The target is a TetR-like C-terminal domain-containing protein from Enterococcus, and the sequence used here may cover just one domain. Its binding site is a mostly helical surface of nonpolar side chains, bordered by charged and polar ones.

Target sequence: MEIQDQVKKVLQQNATKNVLPHINLTLKNEIEKHYLVIFFSNAFLGILQEWINTGQKEKPEELIQMITKFIPYTFI

The starting design is a 72-residue minibinder: MSAKEIAKEGLEEFEELIEEVDEDSDEYLILLIAIVVLEEIIEFIDNTSGDKEMIAEFITELINKFREILNS

The predicted pose of the binder on its target:
Amino acid sequence: MEIQDQVKKVLQQNATKNVLPHINLTLKNEIEKHYLVIFFSNAFLGILQEWINTGQKEKPEELIQMITKFIPYTFI
Amino acid sequence: MSAKEIAKEGLEEFEELIEEVDEDSDEYLILLIAIVVLEEIIEFIDNTSGDKEMIAEFITELINKFREILNS
């Protein structure tokens, strides 16, 4: 899994820095990044699957516009 | 192009971009989301029964939206 590999890489890089406050902030940020990626990727896939399961009644452009309205702008 | 080919091209584009972006930036997080979503879509496409042309349009619009966010 590409996300797990990137999380491992970042954790390894942080372990070599030897700066406790910096290391702690980076580790918290990376865990948060991991779960944000999971949150949004599952949201996109779930919407795609529901659209297909209900007959693809909406235009793709309308779906993407609606997704933008559902998710805070700071991350989309 | 097929939906799968469109998703793979977008994935390659974002995988190249993420190597040039600071891991602490918002751009890096946005690229990670785009990459994971496209990887999951590629695995999903072979097992879906929906209208493939409309699915290809959805993936195209999704990729364009990520491009827009990355340029804003």

The binder meets the target with helices 2 and 3 and nearby loops. Each mutant is made from the best design so far, called the parent, and compared with it. All structures and binding effects here are computed predictions, not measurements.

## Mutant 1: F58S, L62R

Both edits lie in binder helix 3. F58 rests against target L48, W51, P60, L63 and I64, and L62 against target F44 and I64. On this prediction, the pair would make binding much weaker.

No reliable bound arrangement emerges. A small polar serine and a charged arginine probably suit this nonpolar patch poorly, though their effects cannot be separated.

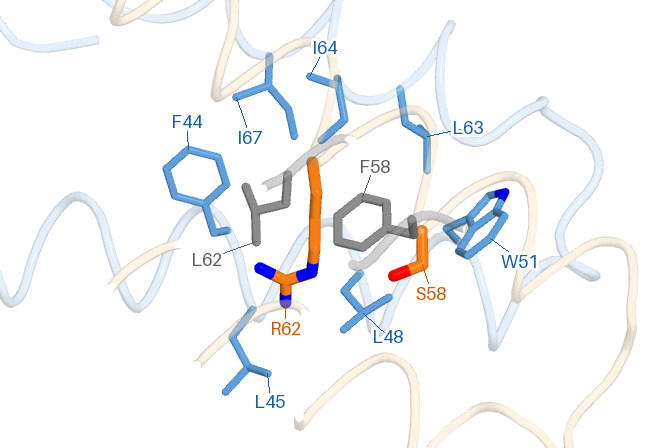
F58S and L62R overlaid on the parent's pose near target F44, L48, W51 and I64, with old side chains gray, new ones orange and target residues blue. These views use one predicted model apiece and draw its polar contacts as dashes; the description keeps to bonds found in a majority of the models.

## Mutant 2: E23R, F44W, D51I, E57G

Binder loop residues E23 and D51 make backbone hydrogen bonds to target K33 and Q56, respectively. Binder F44 covers target L45, L48, Q49 and I52, and E57 touches target P60. Predicted binding is greatly diminished by these edits.

The binder cannot be placed with confidence. Tryptophan may crowd its patch, or glycine may loosen helix 3.

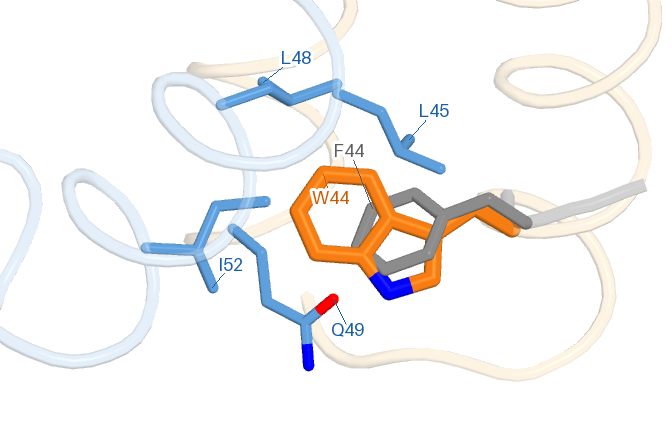
F44W overlaid on the parent's pose beside target L45, L48, Q49 and I52.

## Mutant 3: Y28T

Binder Y28, in helix 2, has no consistent contact with the target. Our model estimates that threonine here leaves binding essentially unchanged.

T28 also finds no lasting partner, which probably explains the indifference. The starting design remains the parent.

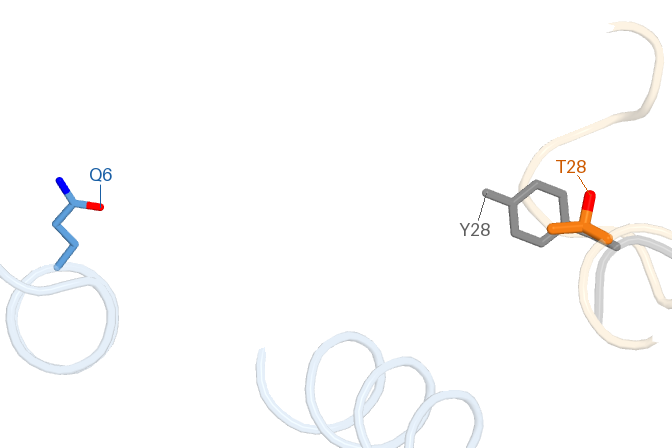
Y28T shown with target Q6.

## Mutant 4: E23P, L32K, I33M, G50N

In binder helix 2, L32 touches target V37, and I33 touches target V37 and F40. In the loops, E23 hydrogen-bonds to target K33, and G50 grazes target I52 and Q56. On this prediction, the edits would weaken binding.

K32 and M33 keep the old contacts, and M33 adds target L36 and F75. However, P23 and N50 disengage, and binder D51 loses its hydrogen bond to target Q56. Disturbed loops may outweigh the added packing.

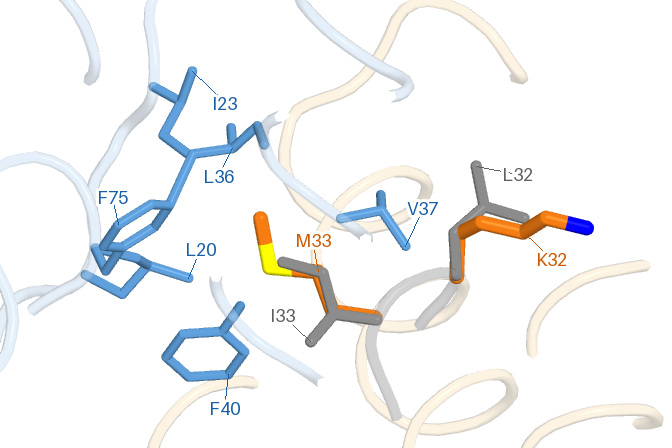
I33M and L32K near target L36, V37, F40 and F75, with the parent overlaid on the new pose.

## Mutant 5: E40Y, D51Y, I55K, F58M

Binder E40 lies against target L45, D51 bonds to target Q56, I55 meets target I52, and F58 fills the patch around target W51. Binding is expected to be sharply diminished by the combination.

The prediction offers no dependable complex. Plausible causes include losing the ring at position 58 and putting a charge against target I52.

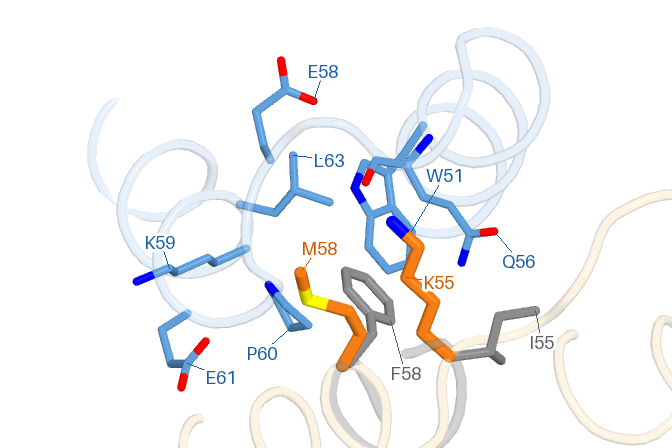
F58M and I55K overlaid on the parent's pose near target W51, Q56, P60 and L63.

## Mutant 6: I33A, M54L, E57D, L62H

Binder I33 contacts target V37 and F40. In helix 3, M54 meets target W51 and Q56, E57 meets target P60, and L62 meets target F44 and I64. Our model estimates that these edits greatly diminish binding.

Again the binder's placement is uncertain. As in mutant 1, a more polar residue replaces L62, which makes that edit a suspect without isolating it.

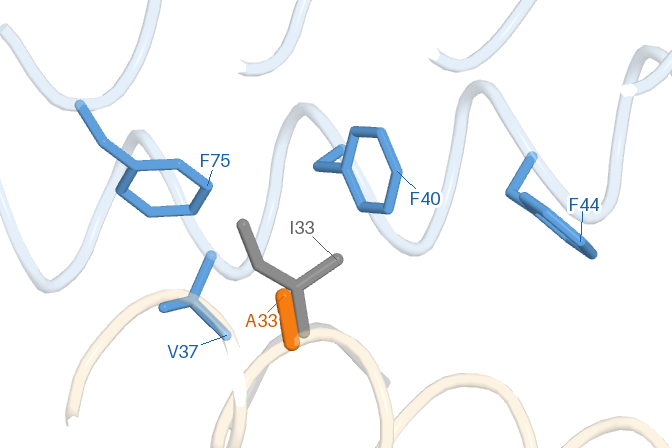
I33A beside target V37, F40, F44 and F75.

## Mutant 7: I33K

Here binder I33, which sits on target V37 and F40, changes alone. On this prediction, lysine would make binding little different, so the edit is not kept.

The lysine still lies along target F40 and hydrogen-bonds to the backbone of target Y73 and T74, while nearby packing shifts. Its hydrocarbon stem probably stands in for isoleucine, with the hydrogen bonds offsetting the cost of bringing in a charge.

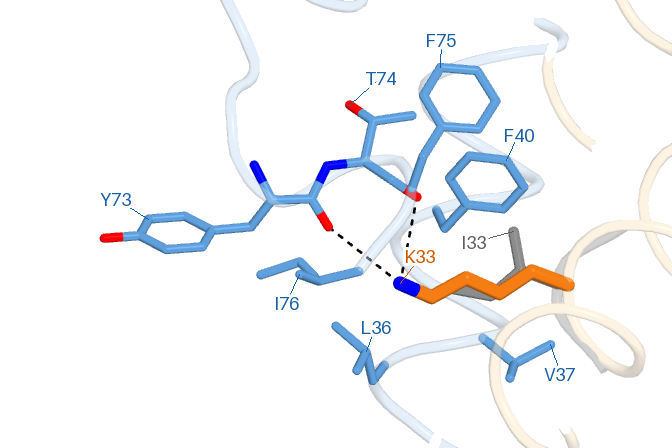
I33K among target V37, F40, Y73 and T74.

## Mutant 8: F44Y

This edit adds a hydroxyl to binder F44, the helix 2 ring that covers target L45, L48, Q49 and I52. Predicted binding is enhanced by it, and the mutant becomes the parent.

Y44 keeps the same partners. Elsewhere, binder E61 gains target I64 and F58 loses target P60. The hydroxyl may suit the partly polar edge near target Q49, but no new hydrogen bond appears, and the contacts do not clearly explain the gain.

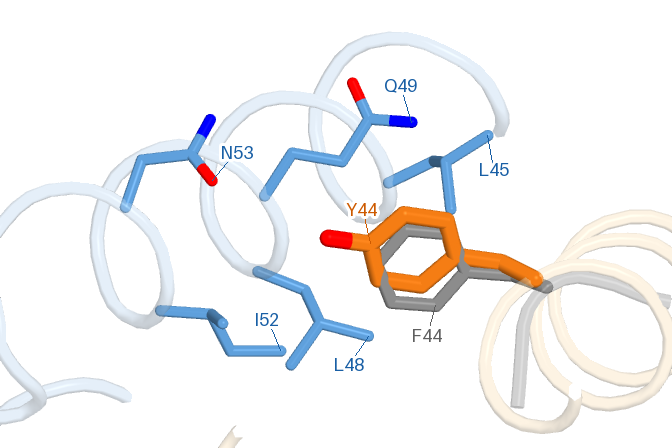
F44Y beside target L45, L48, Q49, I52 and N53.

## Mutant 9: L32E

Binder L32 leans on target V37. Our model estimates that glutamate here does not appreciably change binding, and the parent stays.

E32 maintains that contact, and binder F58 picks up target I67. Position 32 is probably exposed enough for the charged tip to remain in water.

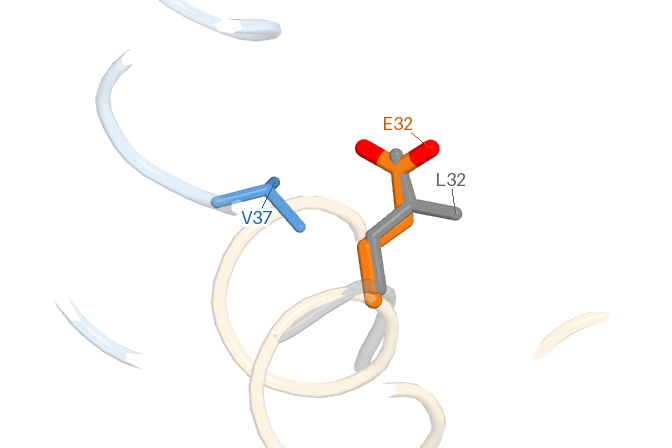
L32E next to target V37.

## Mutant 10: V36T, E40N

In binder helix 2, V36 touches target V37 and S41, and E40 touches target L45. On this prediction, the pair would leave binding about the same, and neither is carried forward.

Both new residues retain those partners. Threonine is close to valine in shape, and the contact with target L45 apparently needs no negative charge.

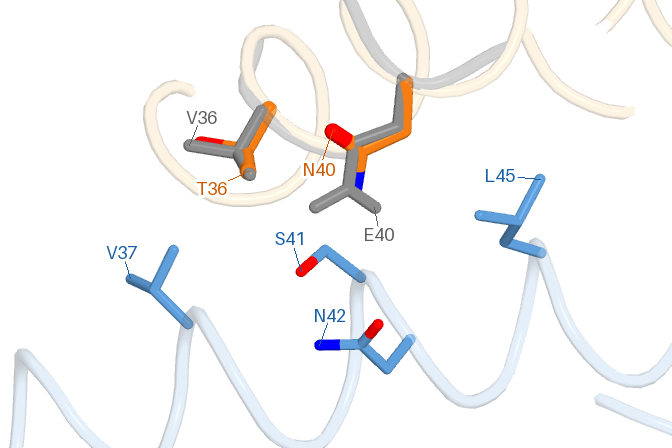
V36T and E40N with target V37, S41, N42 and L45.

## Mutant 11: D26L, E40D, I55F, E57A

Binder D26 has no regular partner, E40 touches target L45, and I55 touches target I52. E57 rests on target P60, near the like charge of target E61. Modelled binding is diminished by these edits.

L26 reaches target F75, D40 trades its packing for a hydrogen bond to target S41, and F55 and A57 keep their packing partners. Binder V36 loses target S41, while other contacts appear. The bulkier F55 may shift the fit; added contacts need not mean a better interface.

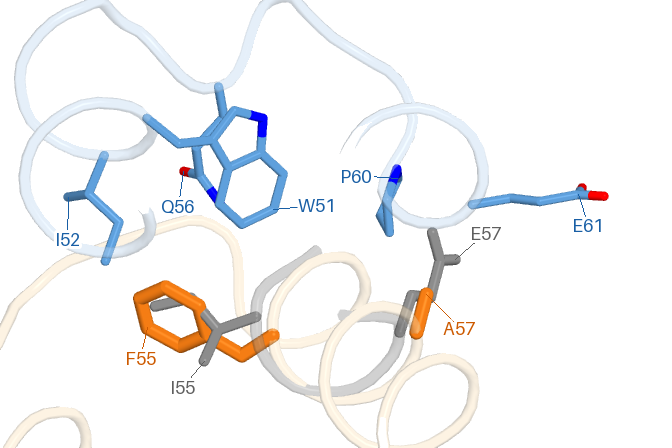
I55F and E57A near target W51, I52, P60 and E61.

## Mutant 12: E40D, L62M

Binder E40 contacts target L45, while L62 contacts target F44 and I64. Our model estimates that the pair makes little difference to binding, so the parent is retained.

D40 and M62 preserve these contacts, and binder D26 gains target F75. Flexible, nonpolar methionine probably replaces leucine more readily than the arginine or histidine tried earlier. The result also suggests that E40D alone does not account for mutant 11.

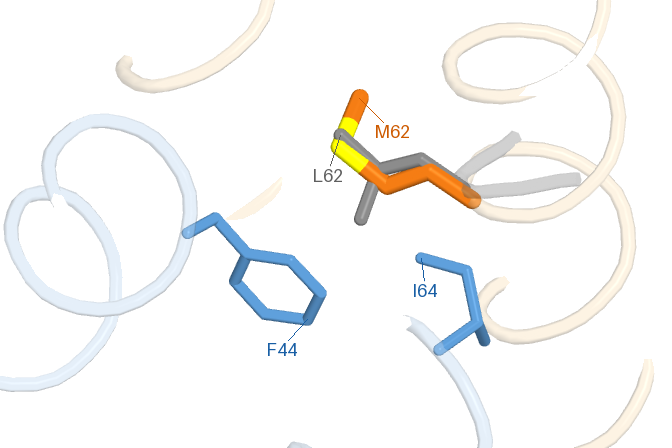
L62M against target F44 and I64.

## Mutant 13: L31A, K65L

Binder L31, in helix 2, makes no sustained target contact, while K65, in helix 3, lies on target I64. On this prediction, the edits would make binding stronger, and both enter the parent.

A31 stays off the interface, L65 touches target F44 as well as I64, and binder Y44 loses target L48. Replacing a charge with leucine beside this nonpolar patch is the likelier cause, although helix-favoring alanine may contribute.

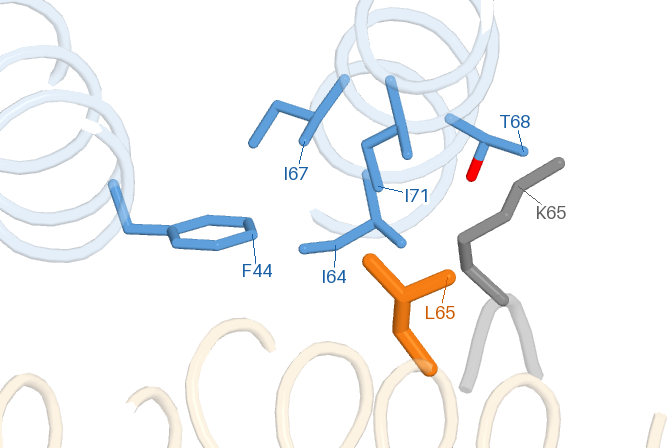
K65L near target F44, I64, I67 and T68.

## Mutant 14: D24R, L32I, I41K, E61K

Binder D24 sits near the like charge of target E30, L32 touches target V37, and I41 touches target L48. Binder E61 lies against target I64 and the similarly charged target E61. Computed binding is severely diminished by this set.

R24 only brushes target K33, I32 keeps its partner, and K61 meets target P60, E61 and I64. K41 lies against target F44 and L48, and helix 2 loses packing on target S41 and L45. Burying the charge of K41 probably costs more than any relief of repulsion returns.

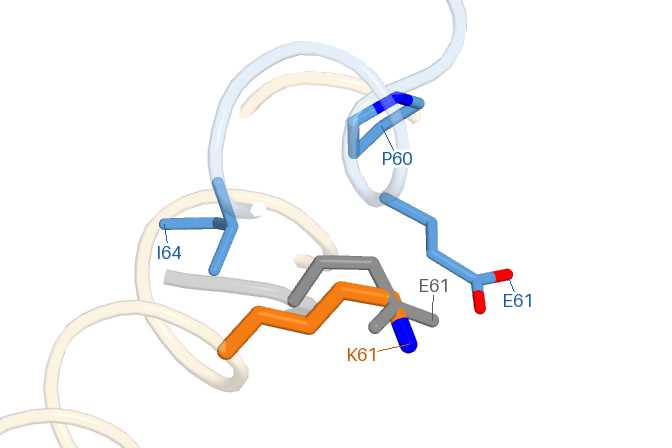
E61K beside target P60, E61 and I64.

## Mutant 15: E23L

In the current parent, binder loop residue E23 only skims target K33. Our model estimates that leucine leaves binding much as it is, and the edit is dropped.

L23 makes glancing contact with target N14 and K33, probably burying too little surface to matter.

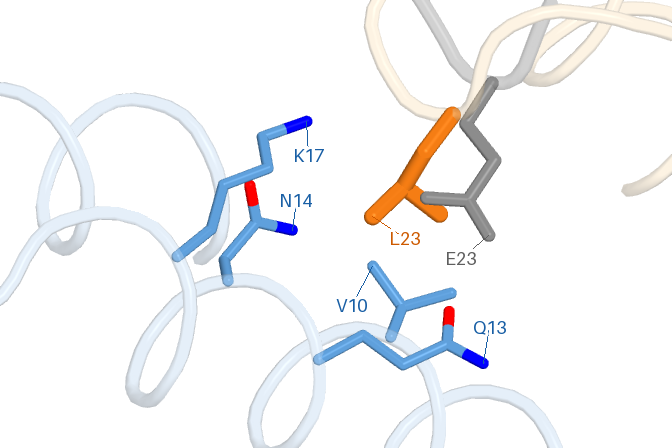
E23L with target V10, Q13, N14 and K17.

## Mutant 16: V37F, I55F

Binder V37 faces target S41 and F44, and I55 faces target I52. On this prediction, the two phenylalanines would make binding far weaker.

F55 adds target W51, but F37 retains only target F44. Binder V36 also loses target S41, E40 loses target L45, and E61 loses its packing on target E61. The larger rings may prop the helices away from the target.

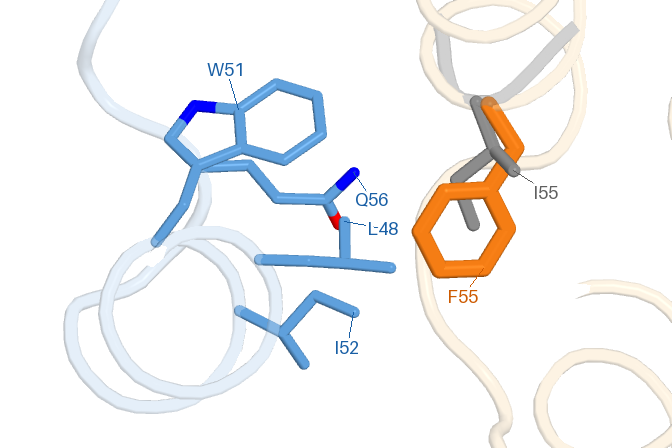
I55F near target L48, W51, I52 and Q56, with the parent overlaid on the new pose.

## Mutant 17: V36T, V37A, D46E, E61L

Binder V36 touches target V37 and S41, binder V37 touches target S41 and F44, and D46 has no stable partner. Binder E61 still lies against target E61 and I64. Predicted binding is enhanced by these edits, and all are carried forward.

T36 and A37 keep the old partners, and E46 remains off the interface. L61 spreads over target P60, E61 and I64. Binder E68 gains target K8, while L65 loses target F44 and I64. Leucine plausibly replaces charge repulsion with packing, and alanine may ease the fit of helix 2, but neither is tested alone.

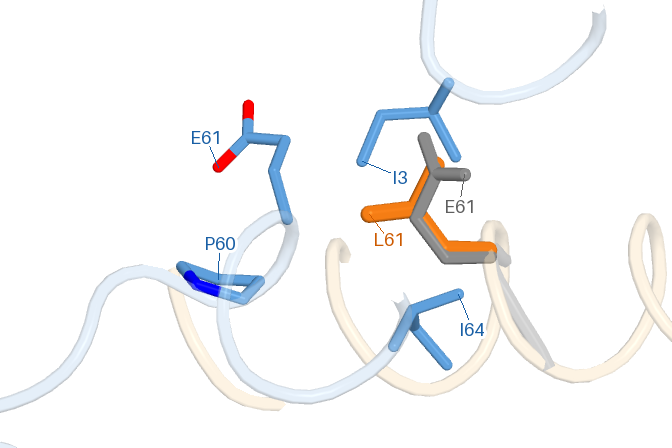
E61L near target I3, P60, E61 and I64, with the previous parent overlaid on the new pose.

## The resulting design and its lessons

Mutant 17 is the best design overall, with predicted binding far better than that of the starting design. It carries L31A, V36T, V37A, F44Y, D46E, E61L and K65L.

Final sequence: MSAKEIAKEGLEEFEELIEEVDEDSDEYLIALIAITALEEIIEYIENTSGDKEMIAEFITLLINLFREILNS

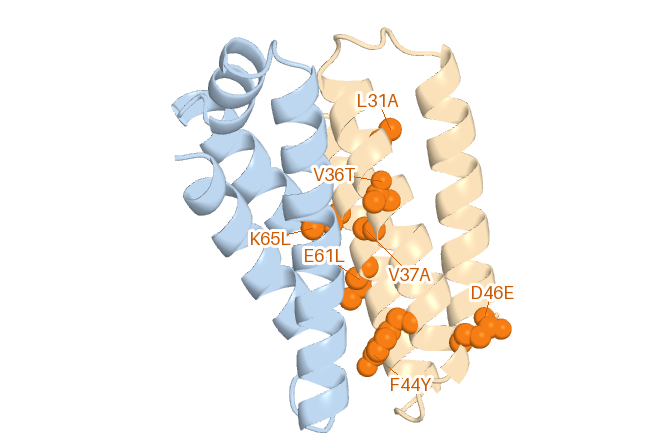
The whole final complex, with the target pale blue, the binder pale orange and side chains that differ from the start as orange spheres.

The predictions favor a nonpolar binder face over target F44, L48, W51, I52 and I64. Binder F58 sits at its center, supported by I41, M54, I55 and leucine or methionine at 62. They also favor tyrosine at binder position 44, the only gain traced to a single edit, and designs with leucine in place of the charges at 61 and 65.

Along binder helix 2, compact residues at 36 and 37 appear to suit the surface around target S41. Positions 32, 33 and 40 tolerate some polar or charged side chains, and the favored designs retain the backbone hydrogen bond from binder D51 to target Q56.

The warnings come from combined edits, so they are less certain for any one position. The predictions argue against charged or polar residues at binder 41, 55 and 62, against losing the ring at 58, and against bulky aromatic side chains at 37 and 55.